The target was peptidoglycan L-alanyl-D-glutamate endopeptidase CwlK from Bacillus subtilis.

Target sequence: EWHSQNALQDMPVPSDLHPIVKQNADALKAAAANKGIDVVITEGFRSFKEQDELYKQGRTKKGNIVTYARGGESYHNYGLAIDFALQKKDGSIIWDMEYDGNQNGKSDWLEVVEIAKTLGFEWGGDWKRFKDYPHLEMIPN

Starting antibody Fv, numbered sequentially along each chain: VH: QVQLVQSGAEVKKPGASVKVSCKAFGYTPGKYLIHWVRQAPGQGLEWVGWIHFQKGETRYAQKFQGRVTMTRDTSISTAYMELSRLRSDDTAVYYCARADLGPVEVMESWGQGTMVTVSS VL: DIQMTQSPSSVSASVGDRVTIACQASQYIDDDLNWYQQRPGKAPQLLIYKASNLQSGVPSRFSGSGSGTDFTLTINSLQPEDFATYYCQQDYSDDYTFGGGTKLEIK

Structure prediction before any mutation:
Amino acid sequence: EWHSQNALQDMPVPSDLHPIVKQNADALKAAAANKGIDVVITEGFRSFKEQDELYKQGRTKKGNIVTYARGGESYHNYGLAIDFALQKKDGSIIWDMEYDGNQNGKSDWLEVVEIAKTLGFEWGGDWKRFKDYPHLEMIPN
Amino acid sequence: QVQLVQSGAEVKKPGASVKVSCKAFGYTPGKYLIHWVRQAPGQGLEWVGWIHFQKGETRYAQKFQGRVTMTRDTSISTAYMELSRLRSDDTAVYYCARADLGPVEVMESWGQGTMVTVSS
Amino acid sequence: DIQMTQSPSSVSASVGDRVTIACQASQYIDDDLNWYQQRPGKAPQLLIYKASNLQSGVPSRFSGSGSGTDFTLTINSLQPEDFATYYCQQDYSDDYTFGGGTKLEIK
Repeated sequence: EWHSQNALQDMPVPSDLHPIVKQNADALKAAAANKGIDVVITEGFRSFKEQDELYKQGRTKKGNIVTYARGGESYHNYGLAIDFALQKKDGSIIWDMEYDGNQNGKSDWLEVVEIAKTLGFEWGGDWKRFKDYPHLEMIPN
Repeated sequence: QVQLVQSGAEVKKPGASVKVSCKAFGYTPGKYLIHWVRQAPGQGLEWVGWIHFQKGETRYAQKFQGRVTMTRDTSISTAYMELSRLRSDDTAVYYCARADLGPVEVMESWGQGTMVTVSS
Repeated sequence: DIQMTQSPSSVSASVGDRVTIACQASQYIDDDLNWYQQRPGKAPQLLIYKASNLQSGVPSRFSGSGSGTDFTLTINSLQPEDFATYYCQQDYSDDYTFGGGTKLEIK
């Protein structure tokens, strides 16, 4: 479960988000909505094969480099990470960390992060170096 | 568990260069830095720099700017440190260490060290 | 650069003793201080991170405290395997520095 790194090593190759991560992602969206904040999951599970294809972009395929991770090098490939953003009612995506859409004097982004931490997510914005502000992950212990 | 295995001991003359390798075994997902730390005989630990293993971005201690180059080959999970224009006071054991990126980025896993001896 | 000053440079103690090692930073480093143990002929091993957090697998007789500029590593009930050199290290700045080390000899 969430108590051992060895549990990650023994897991079969996943095809979707870890059930606990999916459940908590749904809880995150519901709790944020109760505060007037619409959350969209911009990146969830990405298979090893999908990651390898993404890695090829800007290397063996045309386009800009968009990742430095090969298949199996990202927690998204294990269903243990999600990326989020904020969304307006018209469907437009908000990446602005200072946006206060519910007008309570607090950053909507940081309120979502506070809920996420209560649910057990670790936030990439807390990383010491190379911060990743959309990134949330749950790593089994 | 991640294990870091370094290349073998080297003997060099002043003015030469040395390239030490650090290969990772026991994969875990995630982004990380590879630090290089050296220790002259009978002396303390001295940080040389780090490389972001996935991006290739580097940071070097000011003392080593212009003489050190850190690189990596992601296809074989190996980091390299090259030190040029060697002097006798570069004689040391050179360690690599892995620090996973996150809220706490500490040198958790260490290689066994590579002795580099610089003598005439 | 932030200078890290350890004291004492060496200490001799008996099994079962309490040993305290000090580390002082030349400027404020919050709690961004780590402690390492290095046994003779071996690579350093992380003991304590963020001043007071015990690394997984480290015996509970080790503890760390402090913030700002003054930090302490304490070993309660010293064991024969604790013979080693101990280093503090700051990662507050981008130019990492280590203390000079404290050699612990067990009588």

All structures and binding outcomes here were predicted by a model, not measured.

## Variant 1: H:G102E/L:D91Y

Both mutations replaced residues that held target K128 (H: and L: mark the binder's heavy and light chains; unprefixed residues are the target's). H:G102 in CDR-H3 hydrogen-bonded to it backbone to backbone, while L:D91 in CDR-L3 contributed a salt bridge, packing and a backbone hydrogen bond.

The pair came out behind the starting design in the prediction, so the start remained the reference, meaning the best design so far. No reliable pose emerged. Losing the salt bridge or crowding the glycine's site could each have been responsible.

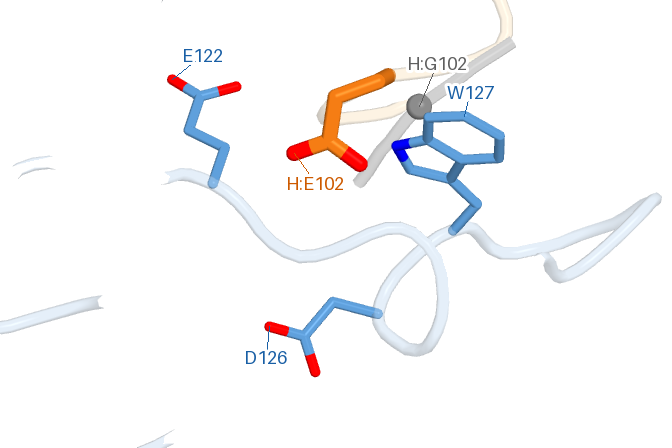
H:G102E near target E122, D126 and W127, with the old side chain in gray, the new one in orange and target residues in blue. Each close-up shows one of several predicted models, with close polar atoms joined by dashes; a bond that most other predictions lack is treated as absent in the text.

## Variant 2: L:S93Y

L:S93 in CDR-L3 only grazed target R129. With tyrosine there, the variant performed about like the reference in silico and was not kept. The ring also hardly reached R129, which probably explained its small effect, although some contacts shifted elsewhere.

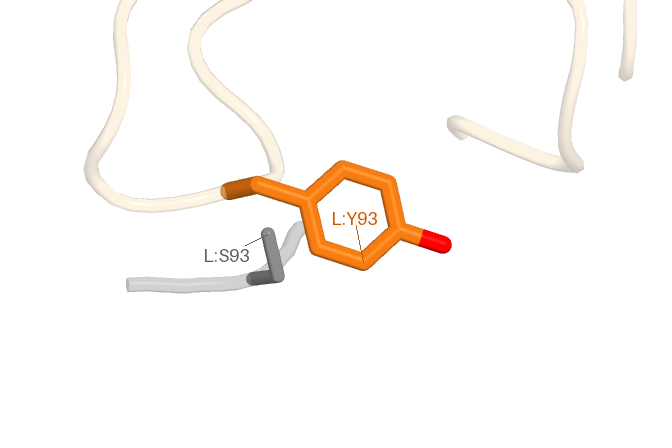
L:S93Y, with no target residue near enough to be drawn.

## Variant 3: H:E105V

H:E105 in CDR-H3 lay against target K128 and R129 and hydrogen-bonded to their backbone. Valine was predicted to destabilize the complex and was dropped. Its placement was uncertain, but a hydrocarbon side chain can neither accept those bonds nor complement two basic residues, a likely reason for the loss.

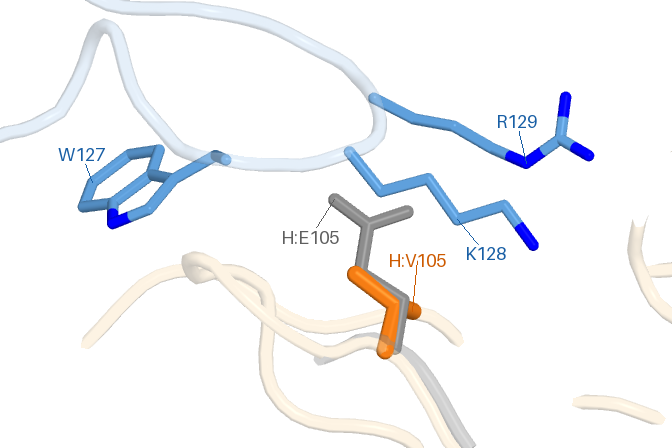
H:E105V beside target W127, K128 and R129.

## Variant 4: H:E57R/H:E105W

Here tryptophan replaced the same glutamate beside K128 and R129, and arginine replaced H:E57, which rested on target F130 from CDR-H2. The combination underperformed in silico and was discarded. Its contacts could not be assigned with confidence. Removing two acids and adding a base near a positively charged loop plausibly hurt, as might the bulk of tryptophan.

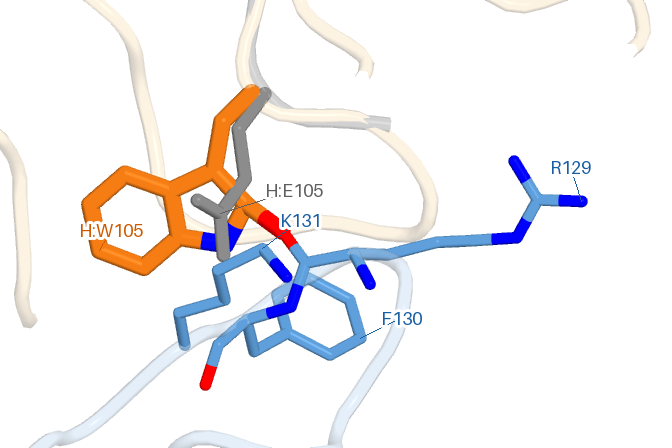
H:E105W with target R129, F130 and K131, the old binder overlaid on the new pose.

## Variant 5: H:E57K/H:A99T

The F130 contact H:E57 became lysine, alongside a mutation at H:A99, a CDR-H3 residue without lasting target contact. The prediction put this variant about level with the reference, which stayed. H:K57 just brushed F130, and H:T99 remained out of steady contact. The heavy chain gained contacts near the target's N-terminus while H:E105 lost its hydrogen bond to K128, changes that may have offset each other.

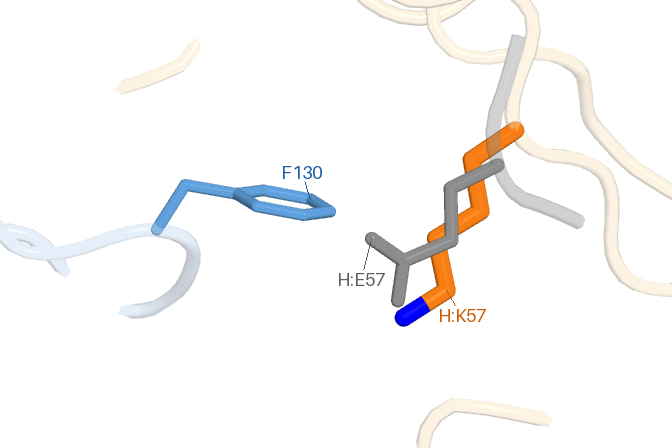
H:E57K next to target F130.

## Variant 6: H:Y27E/H:Q54M

H:Y27 in CDR-H1 covered target G72 and E73 and hydrogen-bonded to their backbone, while H:Q54 in CDR-H2 leaned on Y68. Mutating both was predicted to destabilize the complex, and neither change was kept. The pose was too uncertain to interpret. A glutamate near E73 might have been repelled, but the methionine could also have been at fault.

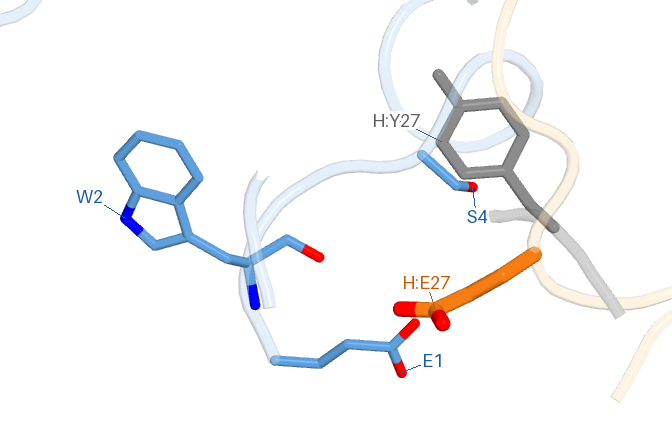
H:Y27E with target E1, W2 and S4, the old binder overlaid on the new pose.

## Variant 7: H:Q54N

This mutation kept the amide of H:Q54, the neighbor of target Y68, but shortened the side chain by one carbon. It came out behind in the prediction and was set aside. With no dependable structure, the explanation was tentative: glutamine's length may have been needed to reach the ring.

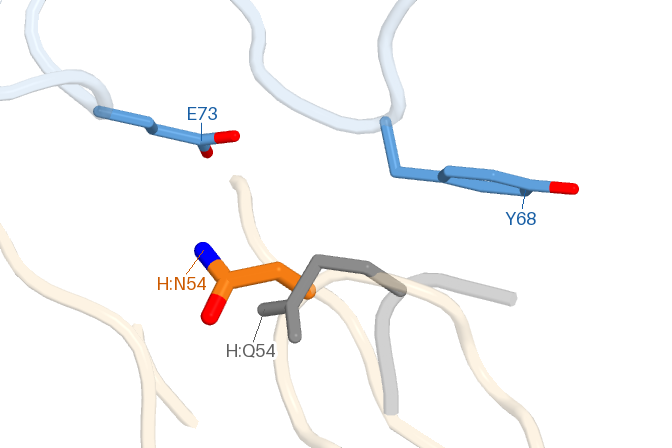
H:Q54N near target Y68 and E73.

## Variant 8: H:E57K

The charge reversal at H:E57, beside target F130, now appeared alone. It was predicted to leave the complex about as stable as before and was not adopted. Lysine still lay against F130, suggesting that this contact depended more on the side chain's aliphatic stem than on its charge.

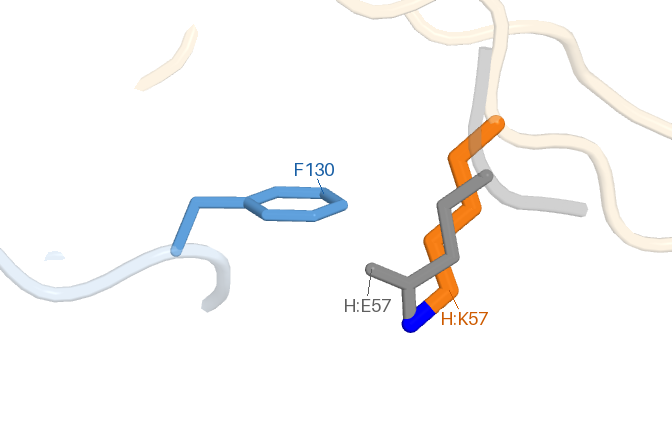
H:E57K alongside target F130.

## Variant 9: H:G30M/H:P103N

H:G30 in CDR-H1 shared a backbone hydrogen bond with target E73, and H:P103 in CDR-H3 sat against D126 and W127. The double mutant roughly matched the reference in silico and did not replace it. The model settled on no trustworthy pose, so contacts could not explain the apparent tolerance.

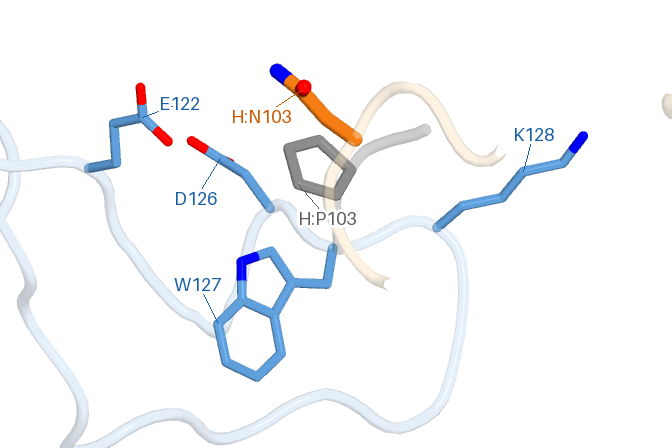
H:P103N with target E122, D126, W127 and K128.

## Variant 10: H:E105D

Aspartate shortened H:E105, which had bonded to the backbone of target K128 and R129, while preserving its charge. The variant came out far ahead in the prediction and became the reference.

H:D105 still touched both residues, but a salt bridge to R129 replaced the bonds to their backbone, and L:D91 gained a backbone hydrogen bond with R129. The shorter acid apparently placed its carboxylate better for pairing with the arginine. Together with the valine and tryptophan variants, this suggested that both charge and reach mattered here.

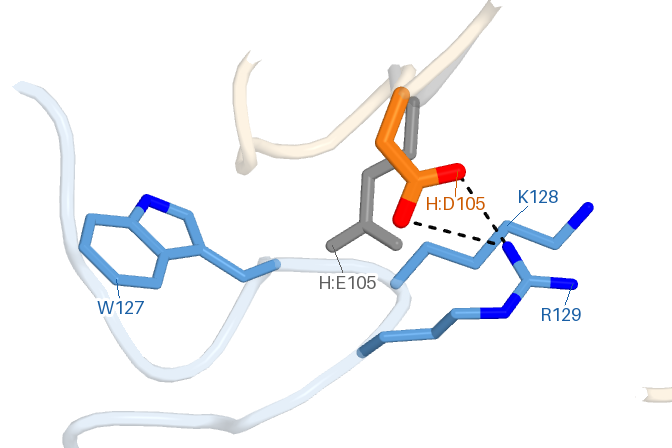
H:E105D beside target W127, K128 and R129.

## Variant 11: H:P103E

On the H:D105 background, glutamate replaced the proline that touched target D126 and W127. The predicted outcome was essentially unchanged, and proline stayed. H:E103 gave up that packing and sat close to the likewise negative D126, while H:P29 picked up a contact with E73. These contacts did not clearly explain why the like charges cost so little.

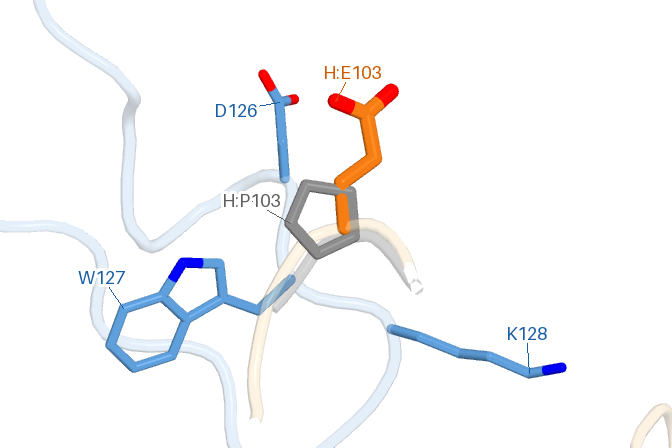
H:P103E near target D126, W127 and K128.

## Variant 12: H:K55I/L:Y96F

In the reference, H:K55 in CDR-H2 lay against target Y68 and F130, and L:Y96 in CDR-L3 both touched and hydrogen-bonded to R129. Together the mutations were predicted to stabilize the complex, and both were carried forward.

H:I55 retained both aromatic neighbors, and L:F96 stayed against R129 without the hydrogen bond. Framework residue H:T74 gained a hydrogen bond to Y55 and now bonded to R70 through its backbone. Isoleucine plausibly suited two aromatic rings better than a charged lysine did, but neither mutation was tested alone.

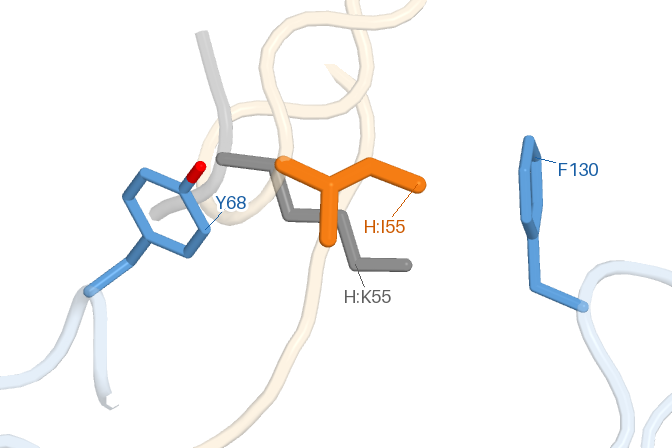
H:K55I with target Y68 and F130.

## Variant 13: H:E57L/H:G102I

Two hydrophobic residues replaced H:E57, on target F130, and H:G102, the backbone partner of K128. This variant underperformed by a wide margin in silico and was dropped. It yielded no credible pose. Since H:E57 had tolerated lysine and both variants lacking H:G102 had fallen behind, crowding at the glycine was the likelier cause, though an unproven one.

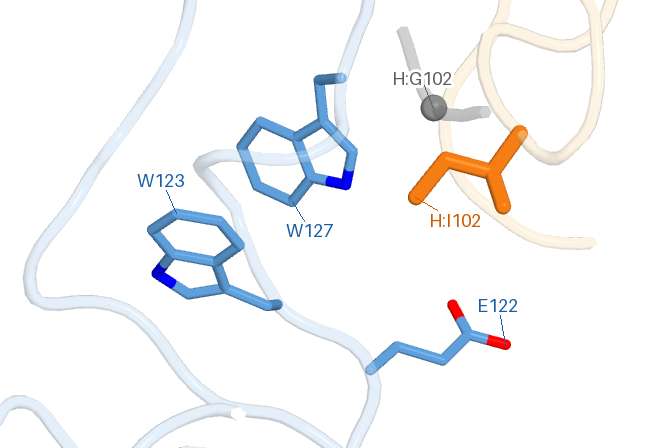
H:G102I near target E122, W123 and W127.

## Variant 14: H:K31F/L:N53T

H:K31 in CDR-H1 rested on target W127 and formed a salt bridge with D132 in the reference, whereas L:N53 in CDR-L2 made no consistent target contact. The pair outperformed the reference in silico and took its place.

H:F31 met different partners, Y68 and A69, while L:T53 remained off the interface. Nonpolar packing around Y68 may have more than repaid the lost salt bridge, although an indirect contribution from the light-chain mutation could not be excluded.

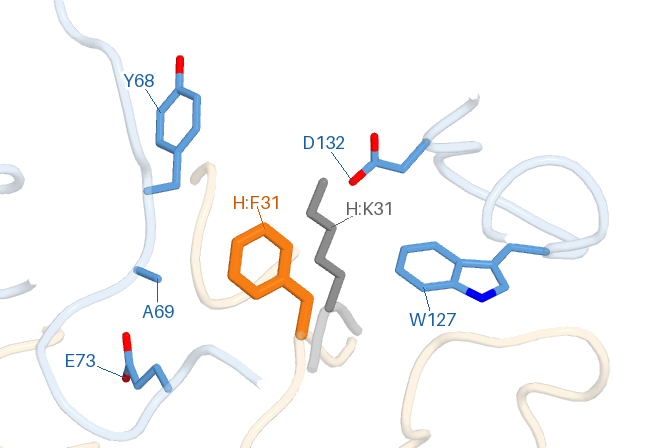
H:K31F among target Y68, A69, E73, W127 and D132.

## Variant 15: H:H52Y

H:H52 in CDR-H2 was one of several side chains surrounding target F130. Tyrosine there was predicted to destabilize the complex, so histidine stayed. H:Y52 still touched F130, but H:L33 lost contact with that ring, H:Q54 left Y68, and H:P29 lost its backbone hydrogen bond to Y75. The larger ring probably shifted the fit, and new contacts from H:Y27 and H:T28 seemingly did not compensate.

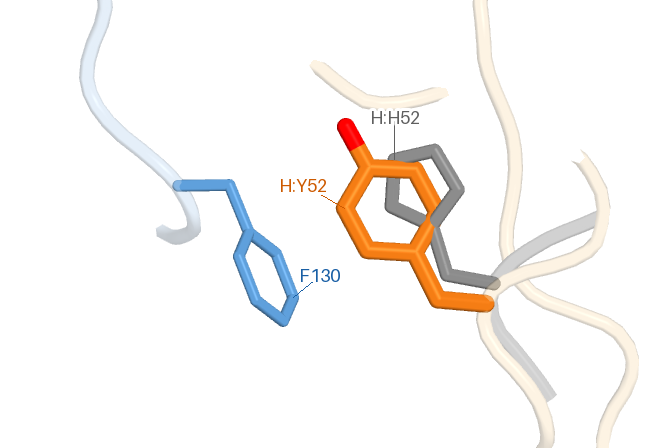
H:H52Y next to target F130.

## Variant 16: H:P29L

H:P29 in CDR-H1 nestled against target L8, Y75 and Y78, with a backbone hydrogen bond to Y75. Leucine came out behind in the prediction and was not kept. It still reached Y75 and Y78 and added E73 and S74, but lost L8 and the hydrogen bond. Proline's compact, rigid ring likely held the loop in a better shape for this patch.

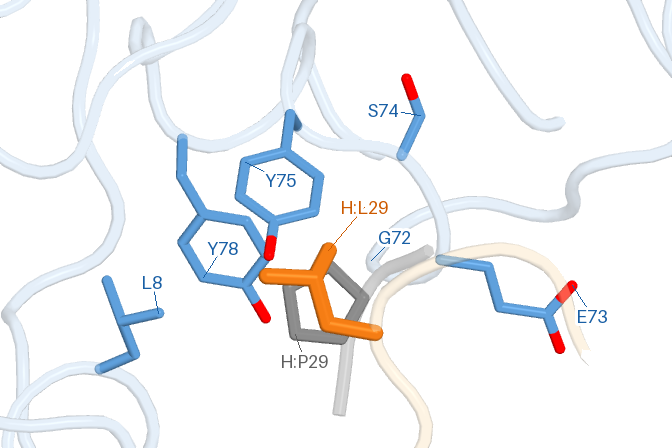
H:P29L with target L8, E73, S74, Y75 and Y78.

## The final design and what the predictions favored

The best design overall was variant 14, which carried H:K31F/H:K55I/H:E105D/L:N53T/L:Y96F. It came out far ahead of the start in the prediction, with a confidently modelled interface.

Final sequence: VH: QVQLVQSGAEVKKPGASVKVSCKAFGYTPGFYLIHWVRQAPGQGLEWVGWIHFQIGETRYAQKFQGRVTMTRDTSISTAYMELSRLRSDDTAVYYCARADLGPVDVMESWGQGTMVTVSS VL: DIQMTQSPSSVSASVGDRVTIACQASQYIDDDLNWYQQRPGKAPQLLIYKASTLQSGVPSRFSGSGSGTDFTLTINSLQPEDFATYYCQQDYSDDFTFGGGTKLEIK

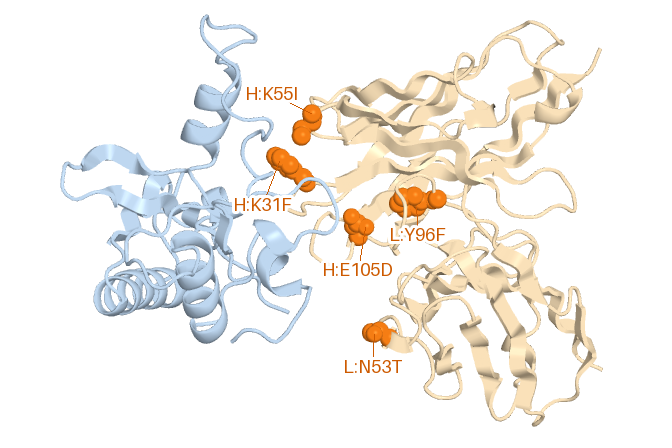
The whole final complex, with the target in pale blue, the binder in pale orange and side chains that differ from the start as orange spheres.

The predictions favored acids around target K128 and R129: L:D32 and L:D91 paired with the lysine, and H:D105 and L:D94 with the arginine. The short acid at H:105 was the only gain traced to a single mutation. Around target Y68 and F130, they favored largely nonpolar packing from H:F31, H:L33, H:W50, H:I55 and H:L101, with H:H52 and H:Q54 retained. Support for H:F31, H:I55 and L:F96 came only from paired mutations.

They also favored proline at H:29 against L8, Y75 and Y78, and probably glycine at H:102 beside the K128 backbone. H:57, H:103 and L:93 accepted some substitutions without benefit. The changes to avoid were removing the charge at H:105, enlarging H:52 to tyrosine, shortening H:54, putting leucine at H:29 and, less certainly, adding a side chain at H:102.